Side-chain swaps in a nanobody against a PAS domain-containing protein

The target, from a PAS domain-containing protein of the PVC group, had this sequence: MKKNYSFQDAKAIILTLCDAAKAGQYDSRESFMAMVQKNPFIAVQGYNAYGKVFFWNQASVELYGYREDEAVNKDLFDLVIPEEMRKFARDATLMARKTLKMPEPSPCDLTHHEGHFITVFTGHLVFKWDDSSVPEFYCLDLPLITEQDELEKATSL

The starting binder was a nanobody of 120 residues: EVQLVESGGGLVQPGRSLTLSCAASGFDIDMNLMGWYRQAPGKQRELVAAIMARSTYYIDSVRGRFTISRDNAKNSIYLQMNSLRPEDTALYYCARLSQYSIRTGGYNYWGQGTQVTVSS

In silico complex, binder last:
């Protein structure tokens, strides 16, 4: 059963995982993927600095409507990023290739295979697993409850 | 806590220039999507310009006249407004936008606004 999250619950989950990654808890792709497998409700996409998808889990299939074979080897930004925002996403990712610094986790409006918008809480990670490897990029997404009341509560400080 | 403080508004004649500033605190603007919105009397608030990393976005009515920029050392963004027109009269708001979400403002953090009035 697909579950949407409150802003506070999604934020807590994604920030915990992203903070653990920044603190070095995942020292190999295998250790990171073990975490992904233990959390099958988190939609996870793996991509390179040019947006080519190499990983697309079942939660991503359910969230975005693309089967794994429709997403892998395709351009992530074309699949899920609204057209007017693609330039921002590509530029941030290309900069992160060198800096290894990604945008802070936040709410985000993304697109479904059928063309409608999906609101998620998203986190972004970049890993360079060893000195000879190229950076790998990951999004970790949880779908948000979209009711106006939840949205109004989420913007309160 | 997140705070955004705008400044630089005022009364100017058509064709003149203003620079708006927005000082951010409680977060690092570096990799966040930041922007300027405006609200004219009786109108809905509308996005004017946005910046993230080195990429920018402008609505058509200001393209070529307005320039958004950032200074990461001062944790600030700016809006240089040239060739001002009476239709640019509005309360201008600094915002931290939710990522990739210039279409909706539901999760934005907002400043208090700074008034720009363009009249002869």
């Amino acid at each position: 059963m697909k579950k949407n999250y409150s802003f506070q619950d999604a934020k807590a989950i994604i920030l915990t995982l992203c903070d653990a990654a920044k603190a070095g808890q995942y020292d190999s792709r295998e250790s990171f993927m073990a975490m992904v497998q233990k959390n099958p409700f988190i939609a996870v996409q793996g991509y390179n600095a040019y947006g080519k998808v190499f990983f697309w889990n079942q939660a991503s299939v359910e969230l975005y409507g693309y089967r794994e074979d429709e997403a892998v080897n395709k351009d992530l930004f074309d699949l899920v990023i609204p057209e007017e925002m693609r330039k921002f996403a590509r530029d941030a990712t290309l900069m992160a290739r060198k800096t290894l610094k990604m945008p802070e986790p936040s709410p985000c409006d993304l697109t479904h295979h059928e063309g409608h918008f999906i609101t998620v809480f998203t986190g972004h990670l970049v890993f360079k697993w060893d000195d000879s490897s190229v950076p790998e990029f990951y999004c970790l997404d949880l779908p948000l409850i979209t009711e106006q009341d939840e949205l109004e509560k989420a913007t309160s400080l | 806590e997140v705070q955004l403080v705008e400044s630089g508004g005022g009364l100017v004649q058509p064709g003149r220039s203003l620079t708006l500033s927005c000082a951010a605190s409680g977060f690092d603007i570096d990799m966040n999507l930041m922007g300027w919105y405006r609200q004219a009397p009786g109108k809905q608030r509308e996005l004017v310009a946005a910046i993230m990393a080195r990429s920018t976005y402008y609505i058509d009515s200001v393209r070529g006249r307005f320039t958004i920029s950032r200074d990461n050392a001062k944790n600030s963004i700016y809006l240089q407004m040239n060739s001002l027109r009476p239709e640019d009269t509005a309360l201008y708001y600094c915002a931290r936008l939710s990522q990739y979400s210039i279409r909706t403002g539901g999760y934005n953090y907002w400043g208090q606004g700074t008034q720009v009035t363009v009249s002869s």

The site combined a helix bearing target Met85, Phe88 and Asp91, a loop through Lys101 and Pro103, and a strand running from Ser106 to Leu110. Of the nanobody's three binding loops, CDR1 and CDR2 met the helix and the loop, while CDR3 lay along the strand and reached across to the helix. Numbering is sequential along each chain and follows no antibody scheme.

All structures and outcomes here were computed predictions, untested by experiment. Each candidate was made from the current lead, initially the starting binder, and compared with it.

The first candidate changed CDR3 arginine 103 to lysine and asparagine 108 to serine. The arginine had rested on target Phe117, while the asparagine had no lasting contact. With these swaps, predicted binding suffered. The lysine only grazed target Glu84, and binder Gln99 lost a backbone hydrogen bond to target Ser106. Arginine's flat end may suit an aromatic neighbor better, though neither swap was tried alone.

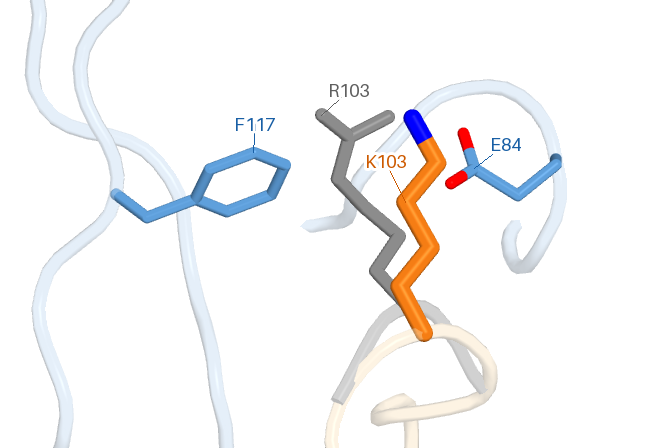
Arginine 103 to lysine near target Glu84 and Phe117, with the old side chain gray, the new one orange and target residues blue. Only one of the repeated predictions is pictured each time, with dashes for its possible hydrogen bonds; the text follows the consensus of the predictions, so the two can differ.

Next, CDR3 serine 101 went to arginine and isoleucine 102 to serine. They had touched target Asp109 and Met85, respectively. This variant was predicted to bind far less avidly than the current lead. It could not be placed reliably on the target, so crowding by the arginine and loss of a nonpolar contact remained only possible causes.

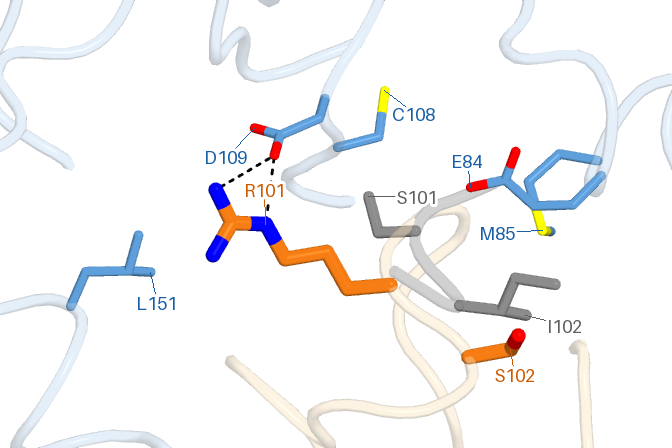
Serine 101 to arginine and isoleucine 102 to serine, with target Met85 and Asp109.

Another candidate changed CDR1 leucine 33 to serine and CDR3 tyrosine 100 to phenylalanine. The leucine had met target Phe88, and the tyrosine had nestled among target Ile81, Met85, Ala89 and Cys108. Given these swaps, expected binding was greatly diminished. No dependable complex emerged to show whether the missing leucine bulk or the missing tyrosine hydroxyl mattered more.

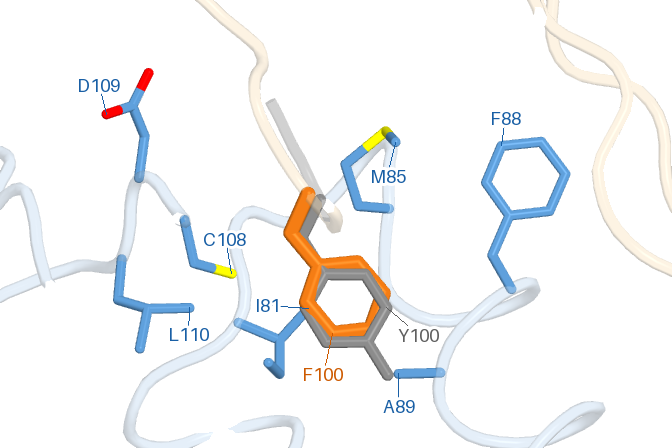
Tyrosine 100 to phenylalanine among target Ile81, Met85, Ala89 and Cys108.

CDR2 serine 55 to histidine was paired with CDR3 glutamine 99 to tyrosine. The serine had lain against target Lys87 and Phe88 and hydrogen-bonded to Asp91. The glutamine had touched target Pro103 and bonded to Ser106, Pro107 and His124. Modelled binding suffered badly. The nanobody's placement became uncertain, perhaps because one or both rings were too bulky for these closely fitted positions.

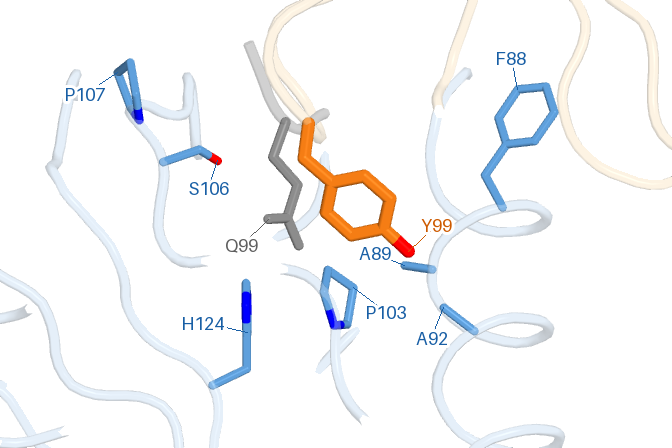
Glutamine 99 to tyrosine beside target Pro103, Ser106, Pro107 and His124.

A single swap took CDR1 methionine 31 to valine, replacing a side chain that touched target Ala92 and Pro103. The variant was expected to bind about as well as the current lead, which was retained. Valine met target Lys101, Met102 and Pro103, while binder Met52 picked up target Ala92. Gains and losses appeared to balance.

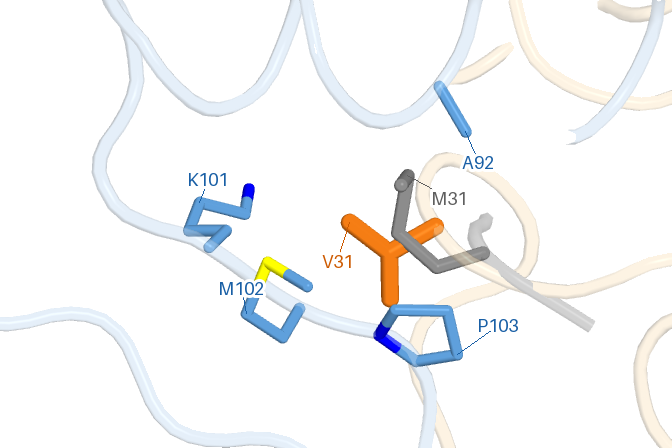
Methionine 31 to valine, with target Ala92, Lys101, Met102 and Pro103.

Binder leucine 33 to tyrosine then altered a neighbor of target Phe88. Given this swap, predicted binding was diminished. The tyrosine still touched Phe88, and binder Gln99 gained contacts, but binder Met31 and Ser101 parted from target Ala92 and Asp109, respectively. Accommodating a rigid ring may have shifted the surrounding interface.

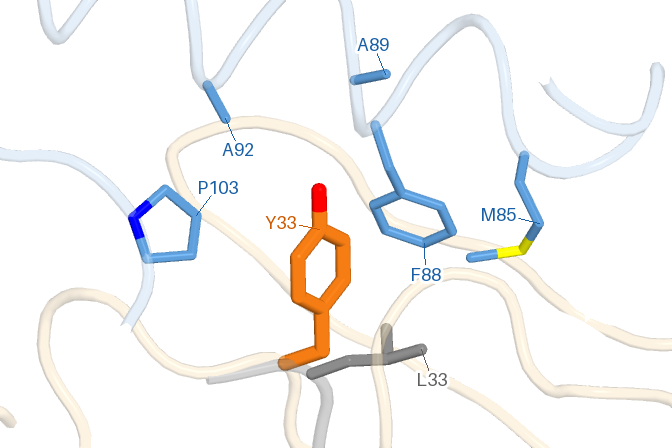
Leucine 33 to tyrosine near target Met85, Phe88 and Ala92.

In CDR3, isoleucine 102 went to proline and glycine 106 to aspartate. The isoleucine had leaned on target Met85, and the glycine had no regular partner. Computed binding suffered severely. Proline met target Asp109 instead, and binder Leu33's side of the helix lost that nearby CDR3 contact. Binder Gln99 exchanged contacts with target Pro103, Ser106 and Pro107 for one with Cys108. Both swaps restrict the backbone, so either could have displaced the loop along the strand.

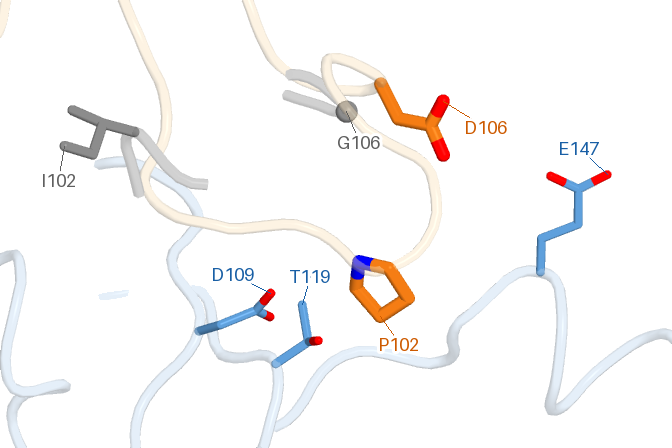
Isoleucine 102 to proline and glycine 106 to aspartate near target Asp109 and Thr119, with the old binder overlaid on the new pose.

In CDR2, methionine 52 went to tyrosine and arginine 54 to histidine. The methionine had touched target Phe88 and Pro103, while the arginine met target Met95 and bonded through its backbone to Asp91. This candidate was predicted to bind less avidly than the current lead. Tyrosine kept the old contacts and added target Ala92, but histidine scarcely reached Asp91, and binder Met31 lost its packing. A looser hold on the helix, or crowding of CDR1, could account for this.

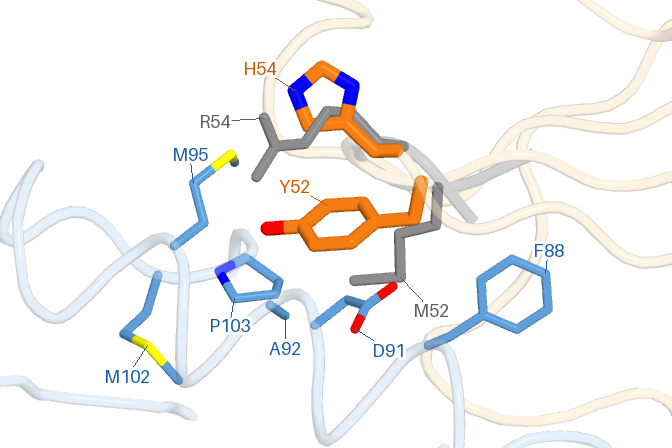
Methionine 52 to tyrosine and arginine 54 to histidine, with target Phe88, Asp91, Met95 and Pro103.

The next swap was binder leucine 33 to methionine, again beside target Phe88. Given this change, expected binding was improved, and the candidate became the current lead. Methionine settled against target Met85. Its flexible, unbranched chain probably reached nonpolar surface that leucine could not, without the bulk of tyrosine.

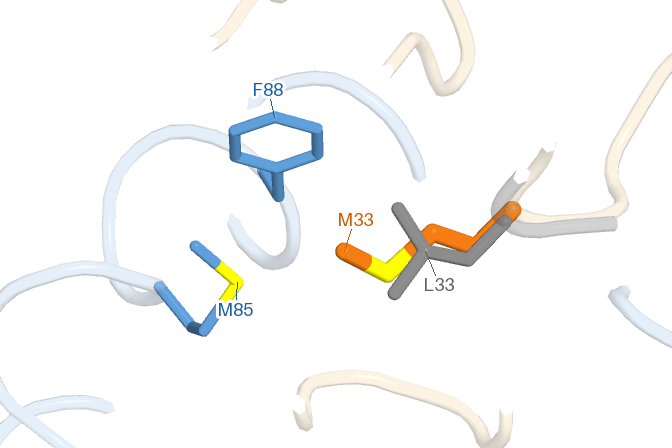
Leucine 33 to methionine beside target Met85 and Phe88.

On that background, CDR3 serine 98 went to arginine and tyrosine 100 to histidine. The serine had touched target Pro107, and the tyrosine target Ile81, Met85, Phe88, Ala89 and Cys108. Predicted binding suffered greatly. Arginine still met Pro107, but histidine kept only Cys108, and the salt bridge from binder Asp30 to target Lys101 disappeared. The smaller, more polar ring probably filled the pocket poorly, although the arginine may have contributed.

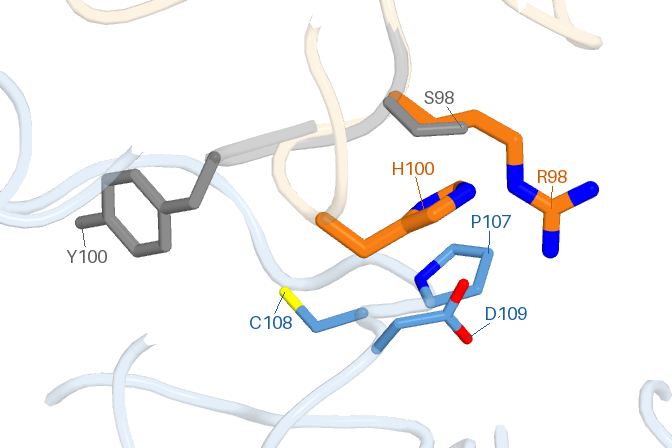
Tyrosine 100 to histidine and serine 98 to arginine near target Pro107, Cys108 and Asp109, with the old binder overlaid on the new pose.

Binder serine 55 to tyrosine came with threonine 104 to lysine. The serine had hydrogen-bonded to target Lys87 and Asp91, and the threonine, in CDR3, to target Asp109. The variant was expected to bind far less avidly than the current lead. No reliable arrangement was found to explain why, though both swaps replaced small hydrogen-bonding residues with large ones.

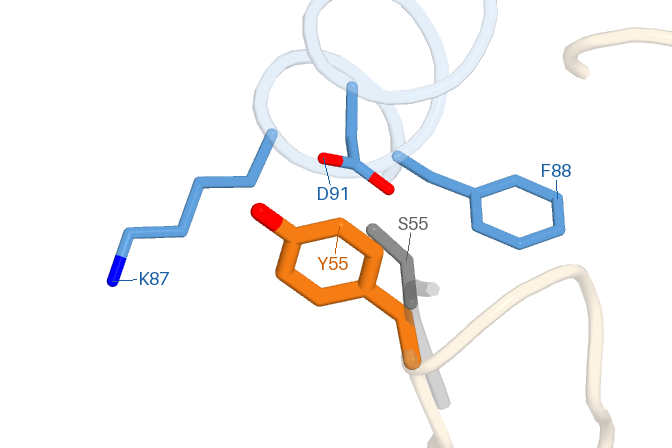
Serine 55 to tyrosine, with target Lys87, Phe88 and Asp91.

CDR2 tyrosine 57 to phenylalanine accompanied CDR3 serine 101 to arginine. The tyrosine had rested on target Phe88, and the serine had bonded to target Asp109. Given this pair, modelled binding was diminished. Phenylalanine kept the Phe88 contact, but arginine hardly touched Asp109, and binder Ser55 lost its bond to target Lys87. An opposite charge was apparently no substitute for a short, well-placed hydrogen bond.

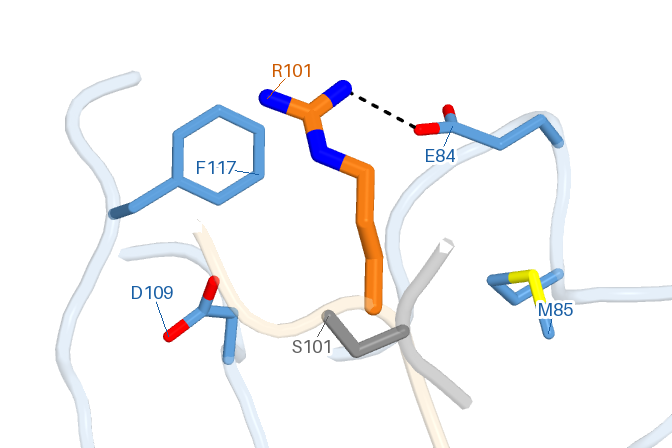
Serine 101 to arginine near target Glu84, Asp109 and Phe117.

Binder isoleucine 102 to valine shortened a side chain lying against target Glu84 and Met85. With this swap, predicted binding suffered. Valine retained Met85 but no longer reached Glu84, suggesting that isoleucine's extra carbon supplied useful packing.

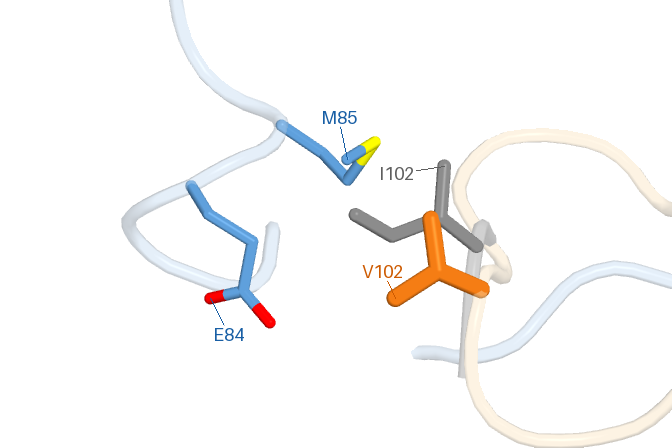
Isoleucine 102 to valine beside target Glu84 and Met85.

CDR1 asparagine 32 then went to leucine, and CDR2 serine 55 to arginine. The asparagine had only brushed target Glu104, whereas the serine engaged target Lys87, Phe88 and Asp91. This candidate was predicted to bind much less avidly than the current lead. Leucine found no steady partner. Arginine formed a salt bridge with target Asp91 but brought its positive charge close to Lys87, and contacts with target Lys101 and Pro103 were lost elsewhere. Repulsion and displacement may have outweighed the new bridge.

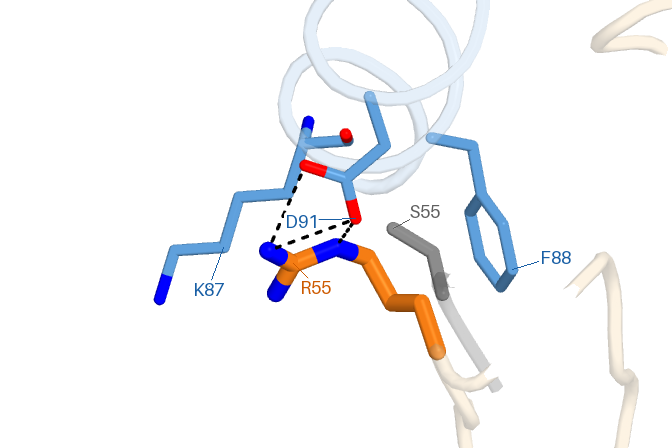
Serine 55 to arginine, with target Lys87, Phe88 and Asp91.

CDR1 aspartate 28 to threonine was combined with CDR3 glutamine 99 to leucine. In the current lead, the aspartate grazed target Glu104, while the glutamine touched target Pro103 and Cys108 and paired backbones with Pro107. Given these swaps, expected binding was improved, and both were carried forward. Threonine remained peripheral. Leucine kept the glutamine's contacts and added a backbone bond to target Asp109, while binder Ile102 and Arg103 gained contacts nearby. A nonpolar side chain plausibly suited the proline and cysteine, though its effect was not isolated.

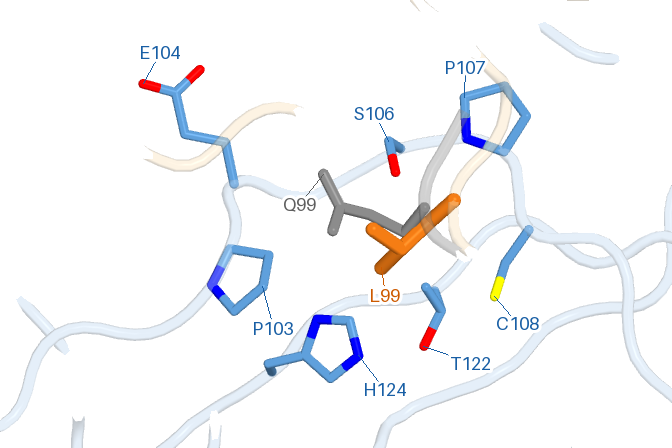
Glutamine 99 to leucine among target Pro103, Pro107, Cys108 and His124.

Binder tyrosine 57 to leucine came with serine 98 to alanine. The tyrosine now touched target Glu84, Met85 and Phe88, and the serine target Pro107. Computed binding improved, making this the current lead. Leucine kept only Phe88, and alanine stayed on Pro107. Binder Met31, Arg54 and Ser55 gained contacts along the helix, although binder Ile102 lost some of its own. One or both smaller side chains may have let the nanobody settle closer to the helix.

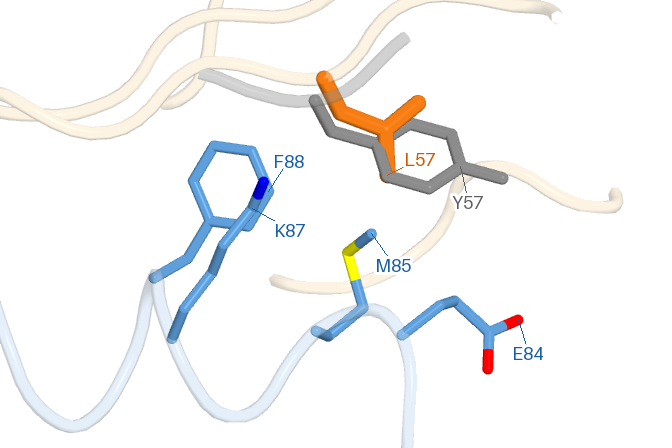
Tyrosine 57 to leucine near target Glu84, Met85, Lys87 and Phe88.

That candidate was the best overall, with predicted binding far better than at the start. It carried Thr28, Met33, Leu57, Ala98 and Leu99: EVQLVESGGGLVQPGRSLTLSCAASGFTIDMNMMGWYRQAPGKQRELVAAIMARSTLYIDSVRGRFTISRDNAKNSIYLQMNSLRPEDTALYYCARLALYSIRTGGYNYWGQGTQVTVSS

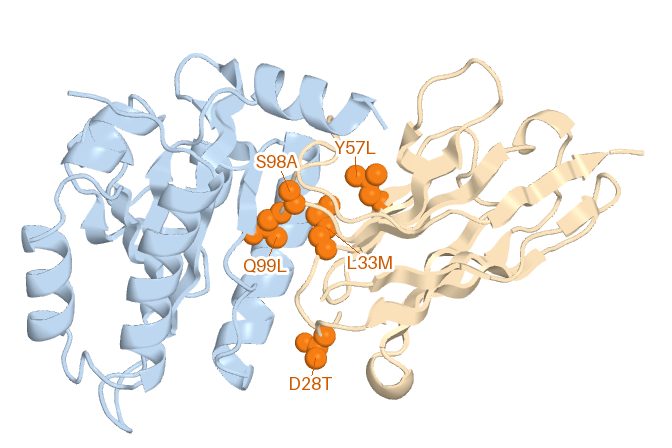
The final complex, with the target pale blue, the binder pale orange and side chains changed from the start as orange spheres.

The predictions favored a binder that covered this target's nonpolar surface with closely fitting side chains. Binder Tyr100 filled the pocket between helix and strand, flexible Met33 and full-length Ile102 met target Met85, and binder Met52 and Leu57 covered target Phe88. Small Ala98 and aliphatic Leu99 in CDR3 lay along the strand, the latter pairing backbones with it. Binder position 31 accepted either methionine or valine.

Around this core, the predictions favored short hydrogen-bonding serines at binder positions 55 and 101, facing target Asp91 and Asp109. Binder Arg54 and Arg103 formed salt bridges to those same aspartates, and binder Asp30 paired with target Lys101. They disfavored tyrosine at binder position 33 and shortening at 102. On the less certain evidence of paired swaps, they also argued against bulky residues at 55, arginine at 101, replacing Tyr100 and stiffening CDR3.